Designing a nanobody against a bacterial VOC domain protein

The target is a bacterial VOC domain-containing protein, and the sequence here may be just one domain of it.

Target sequence: MPRRVALVSLLVADYDEAIAFYVGKLGFSLVEDTDMGHGKRWVVVSPGGDGTQFLLARAVGEQAEAIGRQGGGRVWLFLHTDDFAGDHARMSQAGVRFLEEPRHEAYGTVVVFEDLSGNRWDLMQPKA

Starting nanobody: EVQLVESGGGLVQAGGSLRLSCVASGIDVSKSQLAWYRQPPGNERDWVATIVKKYTIYADSVKGRFTVSRDNAKNTLYLQMNSLEPEDTATYYCWDQKNQIWGQGTLVTVSS

The two are predicted to dock like this:
Amino acid sequence: MPRRVALVSLLVADYDEAIAFYVGKLGFSLVEDTDMGHGKRWVVVSPGGDGTQFLLARAVGEQAEAIGRQGGGRVWLFLHTDDFAGDHARMSQAGVRFLEEPRHEAYGTVVVFEDLSGNRWDLMQPKA
Amino acid sequence: EVQLVESGGGLVQAGGSLRLSCVASGIDVSKSQLAWYRQPPGNERDWVATIVKKYTIYADSVKGRFTVSRDNAKNTLYLQMNSLEPEDTATYYCWDQKNQIWGQGTLVTVSS
């Protein structure tokens, strides 16, 4: 049985702000939101498909310093799409911060955006 | 096959109210993640509200004025729009997250 990375934790300041961003602005599915007691929630979102999902983890203590810095200043996460123009337009309209104009490279169309915390992602449509 | 059909749009004066409907077929509204989007003239679709499980989530621009709800017996999603302003003028679409399916839209025009 092959191993897979099931979840990546996204450190966030507030669960509900993060849900509004990922579910509302990015259109991700809300897979789970379970009360774990003591103010902790197990919140999972997915871009869709069968790939890796994201745990929205409220940062506690020293973890707060890592909010927005999980990629160390590099593009950290790579979001593939089969509708780059549509996703780019809808995300821009929703106020998602894009750090450049879209680039048309040999490998596909790509643009860097920031999530609500400041981590950098590629939105990418690979070339067929 | 999944189909979403919006209705209830029209002309309304600023400060007024309007309720939009989205009748679904091919999915169970009670178990779906559904959203309302709106497309102002000359712009792209802008997220308005999402309903999933027992939660409702709203864009800041409509929070407190708009309410999303479901009628599971009619397999219908609603958007109650109160305190309408001219900037709410748009074609309103419902969207099914799982299947990535849009309705045809219903036009709302808010006059000053």

The site on the target includes a helix carrying I19, A20, V23, G24 and K25, a loop at G27 and F28, and a strand from S29 to D33, with R41 nearby. Another helix contributes A89, R90, Q93 and A94. The nanobody starts with its CDR loops against the first helix, loop and strand, and its framework against the other helix. Residues are numbered sequentially along each chain, not by an antibody scheme.

Every structure and effect described here comes from a model's prediction of the interface, and none is measured. Each round makes one or more swaps in the working design, the best binder so far.

1. Following K54R/Y55N/T56E in CDR2, how does the binder compare with the starting design? It is predicted to bind better. The binder's Y55 lies against the target's L30 and D33, whereas the smaller N55 keeps only L30. Positions 54 and 56 have no steady hold on the target before or after. These contacts do not explain the gain, and no single swap can take the credit. All three enter the working design.

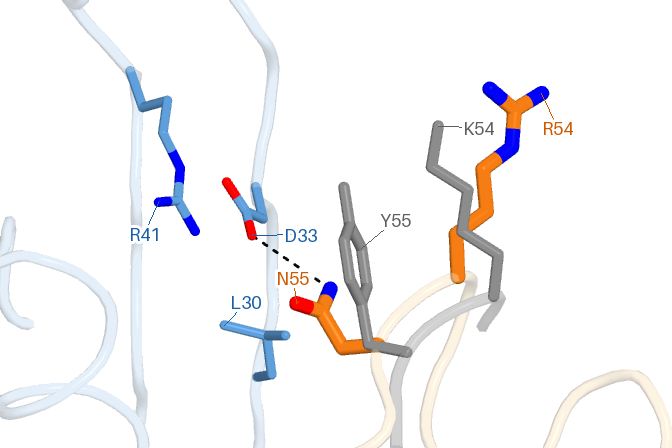
Y55N and K54R near the target's L30, D33 and R41, with old side chains gray, new ones orange and target residues blue. The close-ups each come from a single predicted structure, whose polar contacts are dashed; the text follows the consensus of the predictions, so the two can differ.

2. What is the binding outcome of K53I? A large predicted reduction. The binder's K53, in CDR2, rests against V31 on the target's strand, and with isoleucine there the model cannot place the binder reliably. Lysine's flexible chain and charged tip may suit this acidic strand better than a branched, greasy side chain does. K53 stays.

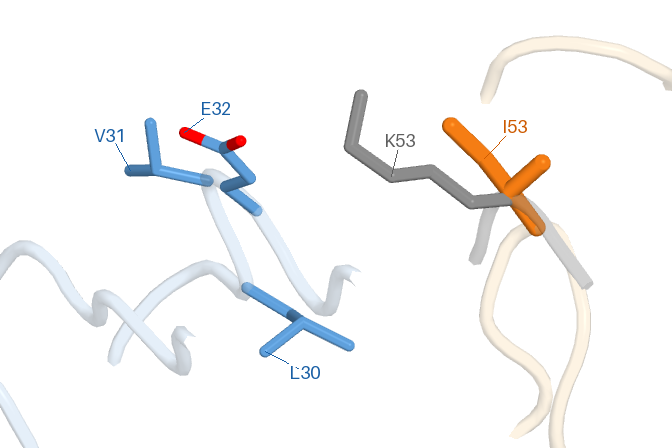
K53I beside the target's L30, V31 and E32.

3. Put plainly, does Q33S help or harm? It harms predicted binding severely. The binder's Q33, in CDR1, hydrogen bonds to the backbone of the target's F28 and L30 and leans on S29. The serine variant has no dependable docking position. Serine is polar too, but probably too short to reach the same backbone groups, and the swap is dropped.

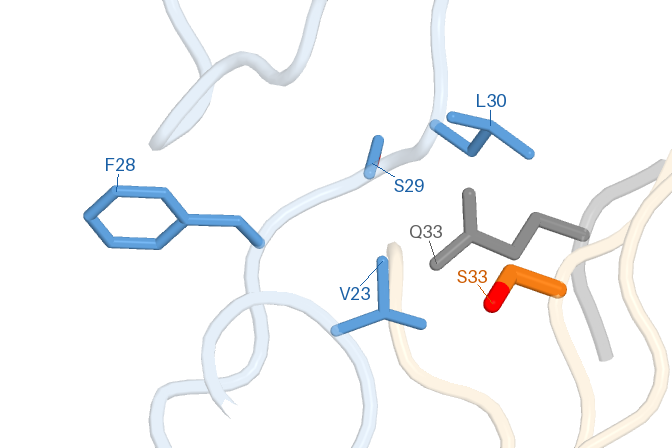
Q33S with the target's V23, F28, S29 and L30.

4. With Q33L/K53D/N55A, is binding tightened or loosened? Greatly loosened, by the look of the prediction, which settles on no trustworthy arrangement. Leucine cannot make the binder's Q33 hydrogen bonds, aspartate replaces the lysine that meets the target's V31 with a negative charge, and alanine shortens the side chain touching L30. Any of these could contribute, and none is kept.

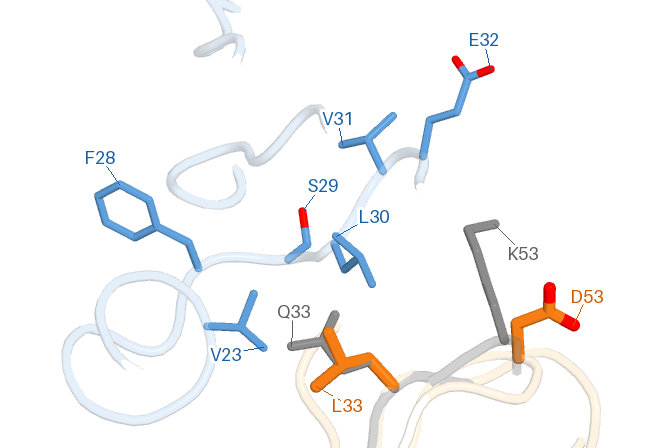
Q33L and K53D, laid onto the earlier design's pose, with the target's V23 and F28 through E32.

5. After I57L/Q97D, how does the binder compare with the working design? It is expected to bind better. In CDR2, L57 covers the same nonpolar target patch as isoleucine: I19, A20 and V23. In CDR3, D97 hydrogen bonds to the target's S29, replacing glutamine's contact with that residue and its bond to the G27 backbone.

Elsewhere, the binder's Y37 gains the target's R90, and K53 gains L30 and E32, while E44 leaves Q93, N55 leaves L30 and W95 leaves G27. The benefit may come from either swap or from this resettling. Both swaps are carried forward.

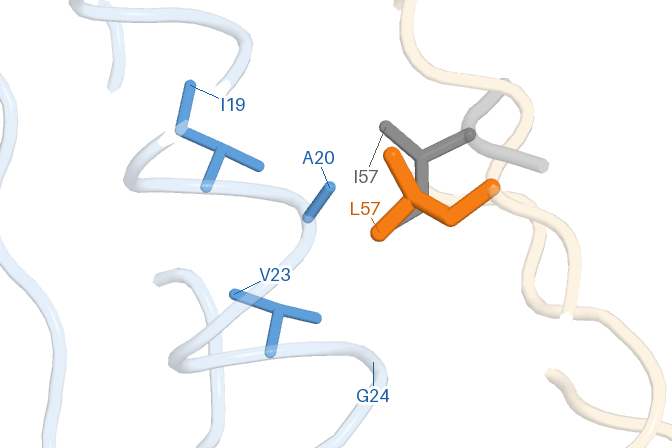
I57L against the target's I19, A20, V23 and G24.

6. What does R54S/L57V do to binding? It brings a large computed reduction. The binder's position 54 has no steady contact either way. V57 touches the target's A20 and G24 but gives up I19 and V23, and the binder's Q33 loses S29. New contacts, including a hydrogen bond from its Y37 to the target's R90, do not compensate. Valine may be too short for the patch, though serine's share is unknown. Neither swap stays.

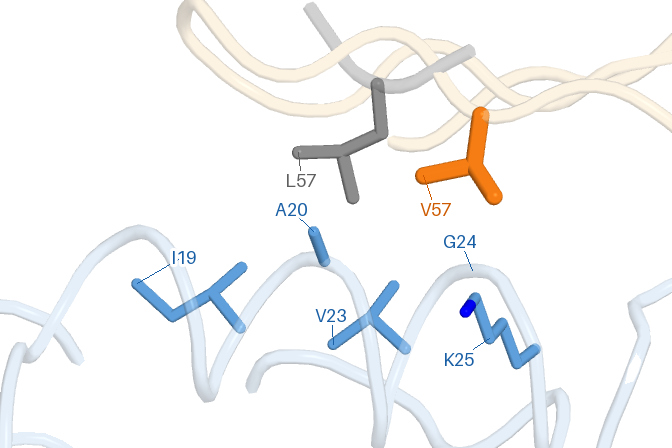
L57V against the target's I19, A20, V23, G24 and K25.

7. Does V52S/L57V help or harm? It does heavy harm in the prediction, leaving the binder's placement uncertain. In the working design, V52 of CDR2 meets the target's L30, and L57 covers I19, A20 and V23. Shrinking both plausibly strips away too much nonpolar contact, but the pairing hides what serine does alone. The working design is unchanged.

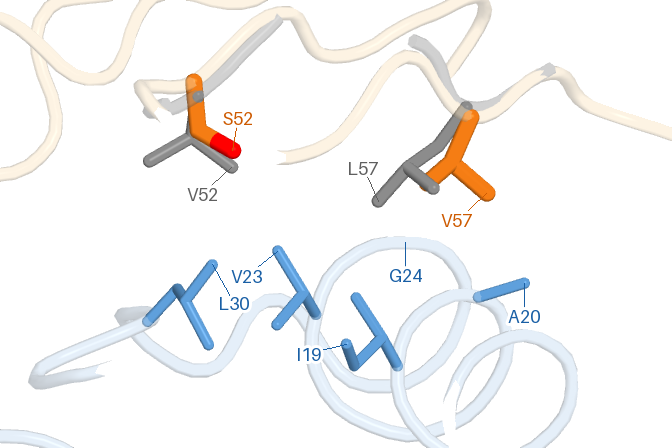
L57V and V52S, laid onto the earlier design's pose, with the target's I19, A20, V23, G24 and L30.

8. With R54F, is the hold on the target tightened or loosened? Much loosened, according to the model. Unlike the binder's R54, which has no steady partner, phenylalanine reaches the target's D33. But the binder shifts, and its K53 loses L30 and E32. A nonpolar ring is probably a poor neighbor for aspartate, and a new contact can cost more than it brings. R54 stays.

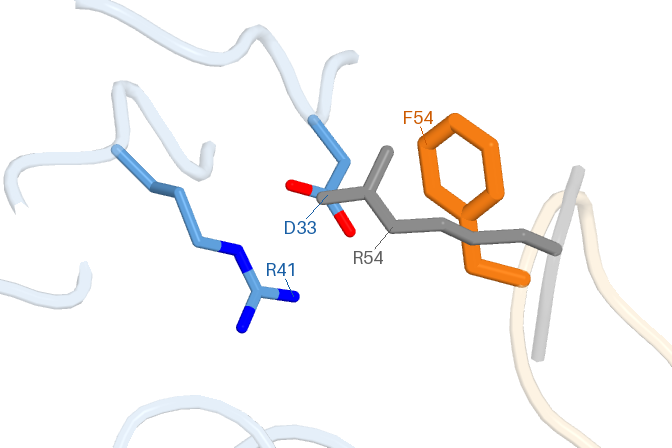
R54F near the target's D33 and R41.

9. Following R54D/L57I, how does the binder measure up to the working design? It is predicted to bind comparably. The binder's position 54 remains without a steady contact despite the reversed charge, and I57 keeps the target's A20 and V23 while losing I19. Unless the swaps offset each other, a positive charge at 54 is dispensable here and isoleucine is a fair substitute at 57. With no clear gain, neither is adopted.

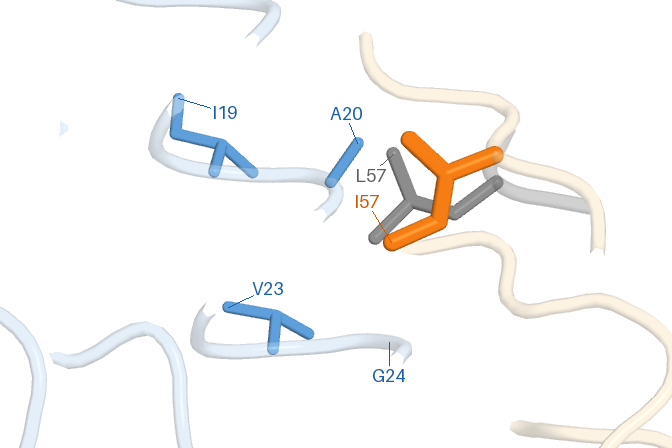
L57I against the target's I19, A20, V23 and G24.

10. What is the outcome of N55H for binding? A predicted improvement. In the working design, the binder's N55 now touches the target's I19. Histidine keeps that contact and adds a hydrogen bond to the target's D33. Its ring seems well suited to a spot between a nonpolar helix residue and an acidic strand residue, offering a flat face and a hydrogen-bond donor together. H55 joins the working design.

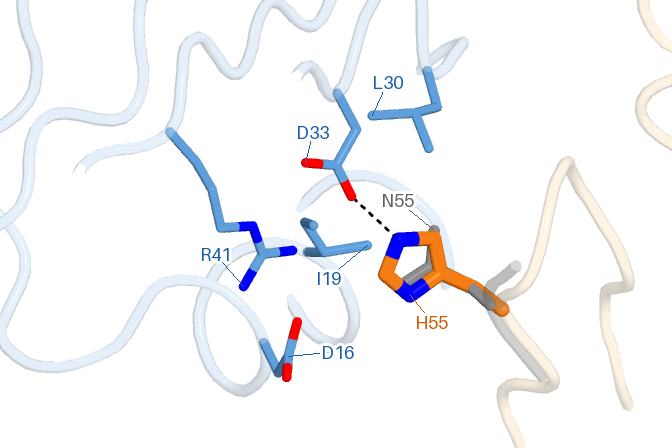
N55H among the target's D16, I19, L30, D33 and R41.

11. Is H55V a help or a harm? A serious harm to modelled binding. Valine cannot hydrogen bond to the target's D33 and only grazes I19. The binder's K53 also loses E32, and its framework residue D60 loses a salt bridge with the target's K25. Its R54 is no longer close to the like-charged R41, but any relief is evidently too little. A small nonpolar group seems unable to do histidine's job, so H55 stays.

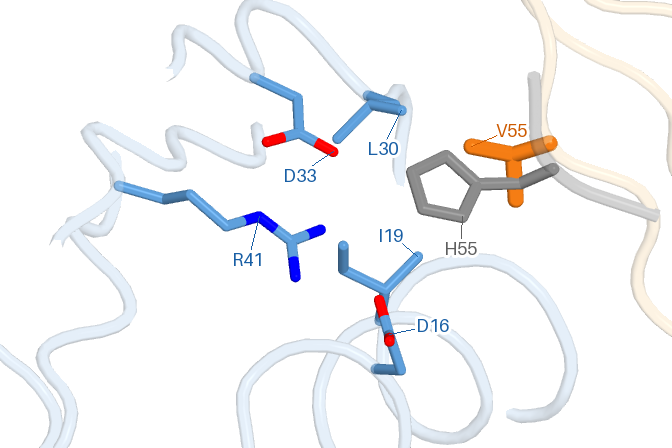
H55V among the target's D16, I19, L30, D33 and R41.

12. Does R54G/L57W tighten or loosen binding? It loosens it sharply, going by the prediction. The binder's R54 by now forms a salt bridge with the target's D33, which glycine forfeits. W57 retains I19, A20 and V23 and extends to G24. The framework rearranges, gaining hydrogen bonds to the target's R90 and Q93, while the binder's E44 leaves A89 and W47 leaves K25. The lost bridge or the bulky ring could be responsible, and both swaps are discarded.

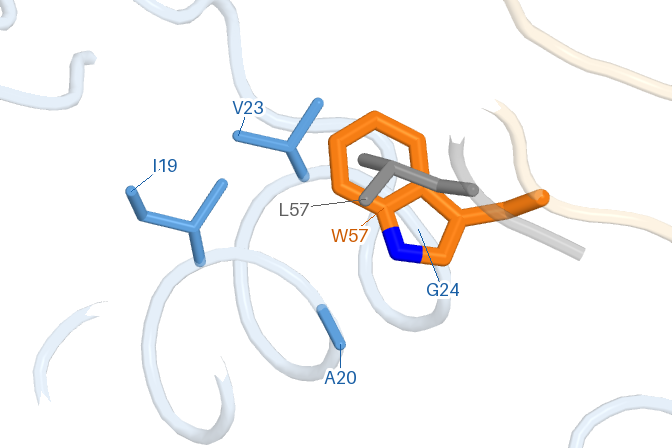
L57W against the target's I19, A20, V23 and G24.

13. With V52I in place, how does the binder compare with the working design? It is predicted to bind worse. Isoleucine still meets the target's L30, but the binder's neighboring K53 loses both L30 and E32. The extra carbon may nudge the loop away from the strand, suggesting there is little spare room here. V52 is retained.

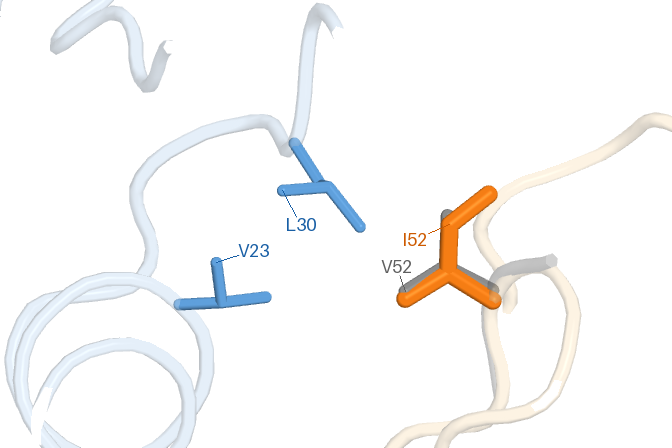
V52I beside the target's V23 and L30.

14. What happens to binding with T50Q? A steep predicted reduction. The binder's T50, in CDR2, only brushes the target's V23, yet glutamine leaves the model without a convincing complex. So faint a contact does not explain the loss. The longer side chain may crowd the interface or disturb the loop. T50 stays.

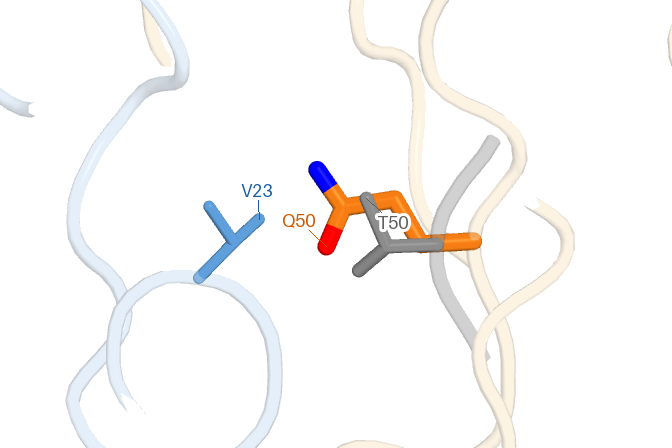
T50Q beside the target's V23.

15. In plain terms, does Q33Y/V52T help or harm? It is expected to harm binding badly, and no reliable binding position emerges. Tyrosine probably cannot reproduce the bonds from the binder's Q33 to the target's F28 and L30 backbone. Threonine has valine's shape but brings a hydroxyl to the nonpolar L30. Their effects cannot be separated, and neither is kept.

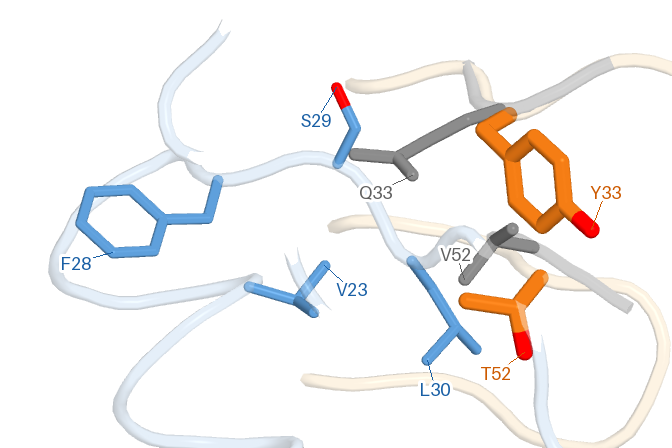
Q33Y and V52T, laid onto the earlier design's pose, with the target's V23, F28, S29 and L30.

16. With L57F, is binding tighter or looser? Far looser, the model suggests. F57 keeps the target's I19, A20 and V23 and adds G24, just as tryptophan does in round 12. Again the binder's E44 leaves A89 and W47 leaves K25, while Y37 and W47 rearrange around R90. Since this swap comes alone, an aromatic ring appears sufficient to upset the fit, perhaps by wedging the framework aside. L57 stays.

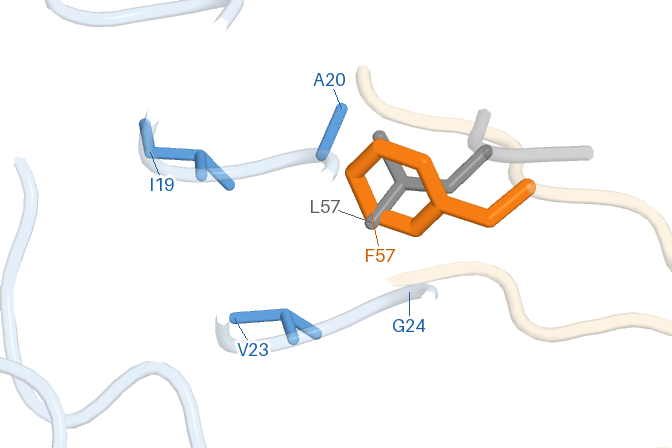
L57F against the target's I19, A20, V23 and G24.

The best design overall is the one from round 10. It carries K54R/Y55H/T56E/I57L/Q97D relative to the start and is predicted to bind far better, with a confidently modelled interface.

Final nanobody: EVQLVESGGGLVQAGGSLRLSCVASGIDVSKSQLAWYRQPPGNERDWVATIVKRHELYADSVKGRFTVSRDNAKNTLYLQMNSLEPEDTATYYCWDDKNQIWGQGTLVTVSS

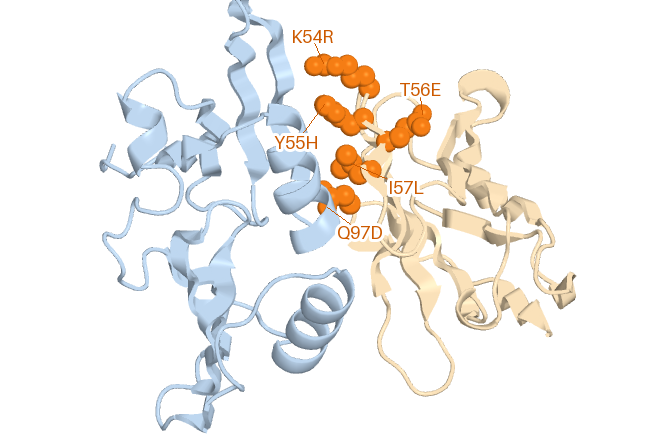
The whole final complex, with the target pale blue, the binder pale orange and the side chains that differ from the start as orange spheres.

What does this target want from a binder? Along its loop and strand, the predictions favor glutamine at binder position 33 to bond with the F28 and L30 backbone, a compact valine at 52 against L30, and lysine at 53 against L30 and E32. Histidine at 55 links the target's I19 to D33, and the helix patch of I19, A20 and V23 favors a medium aliphatic side chain at 57, leucine or possibly isoleucine.

The favored design also has R54 paired with the target's D33 and D97 bonded to S29, though neither is shown to be essential. Its framework supports the interface through Y37, E44 and D46 against the target's R90, A89 and Q93, and through W47 and D60 around G24 and K25.

The predictions argue against replacing the binder's Q33 or K53, enlarging T50 or V52, and putting valine at 55 or an aromatic ring at 54 or 57. Valine at 57 is suspect too, though it appears only alongside other swaps. Overall, they favor side chains that fit the available space and preserve their neighbors' contacts over those that simply touch more of the target.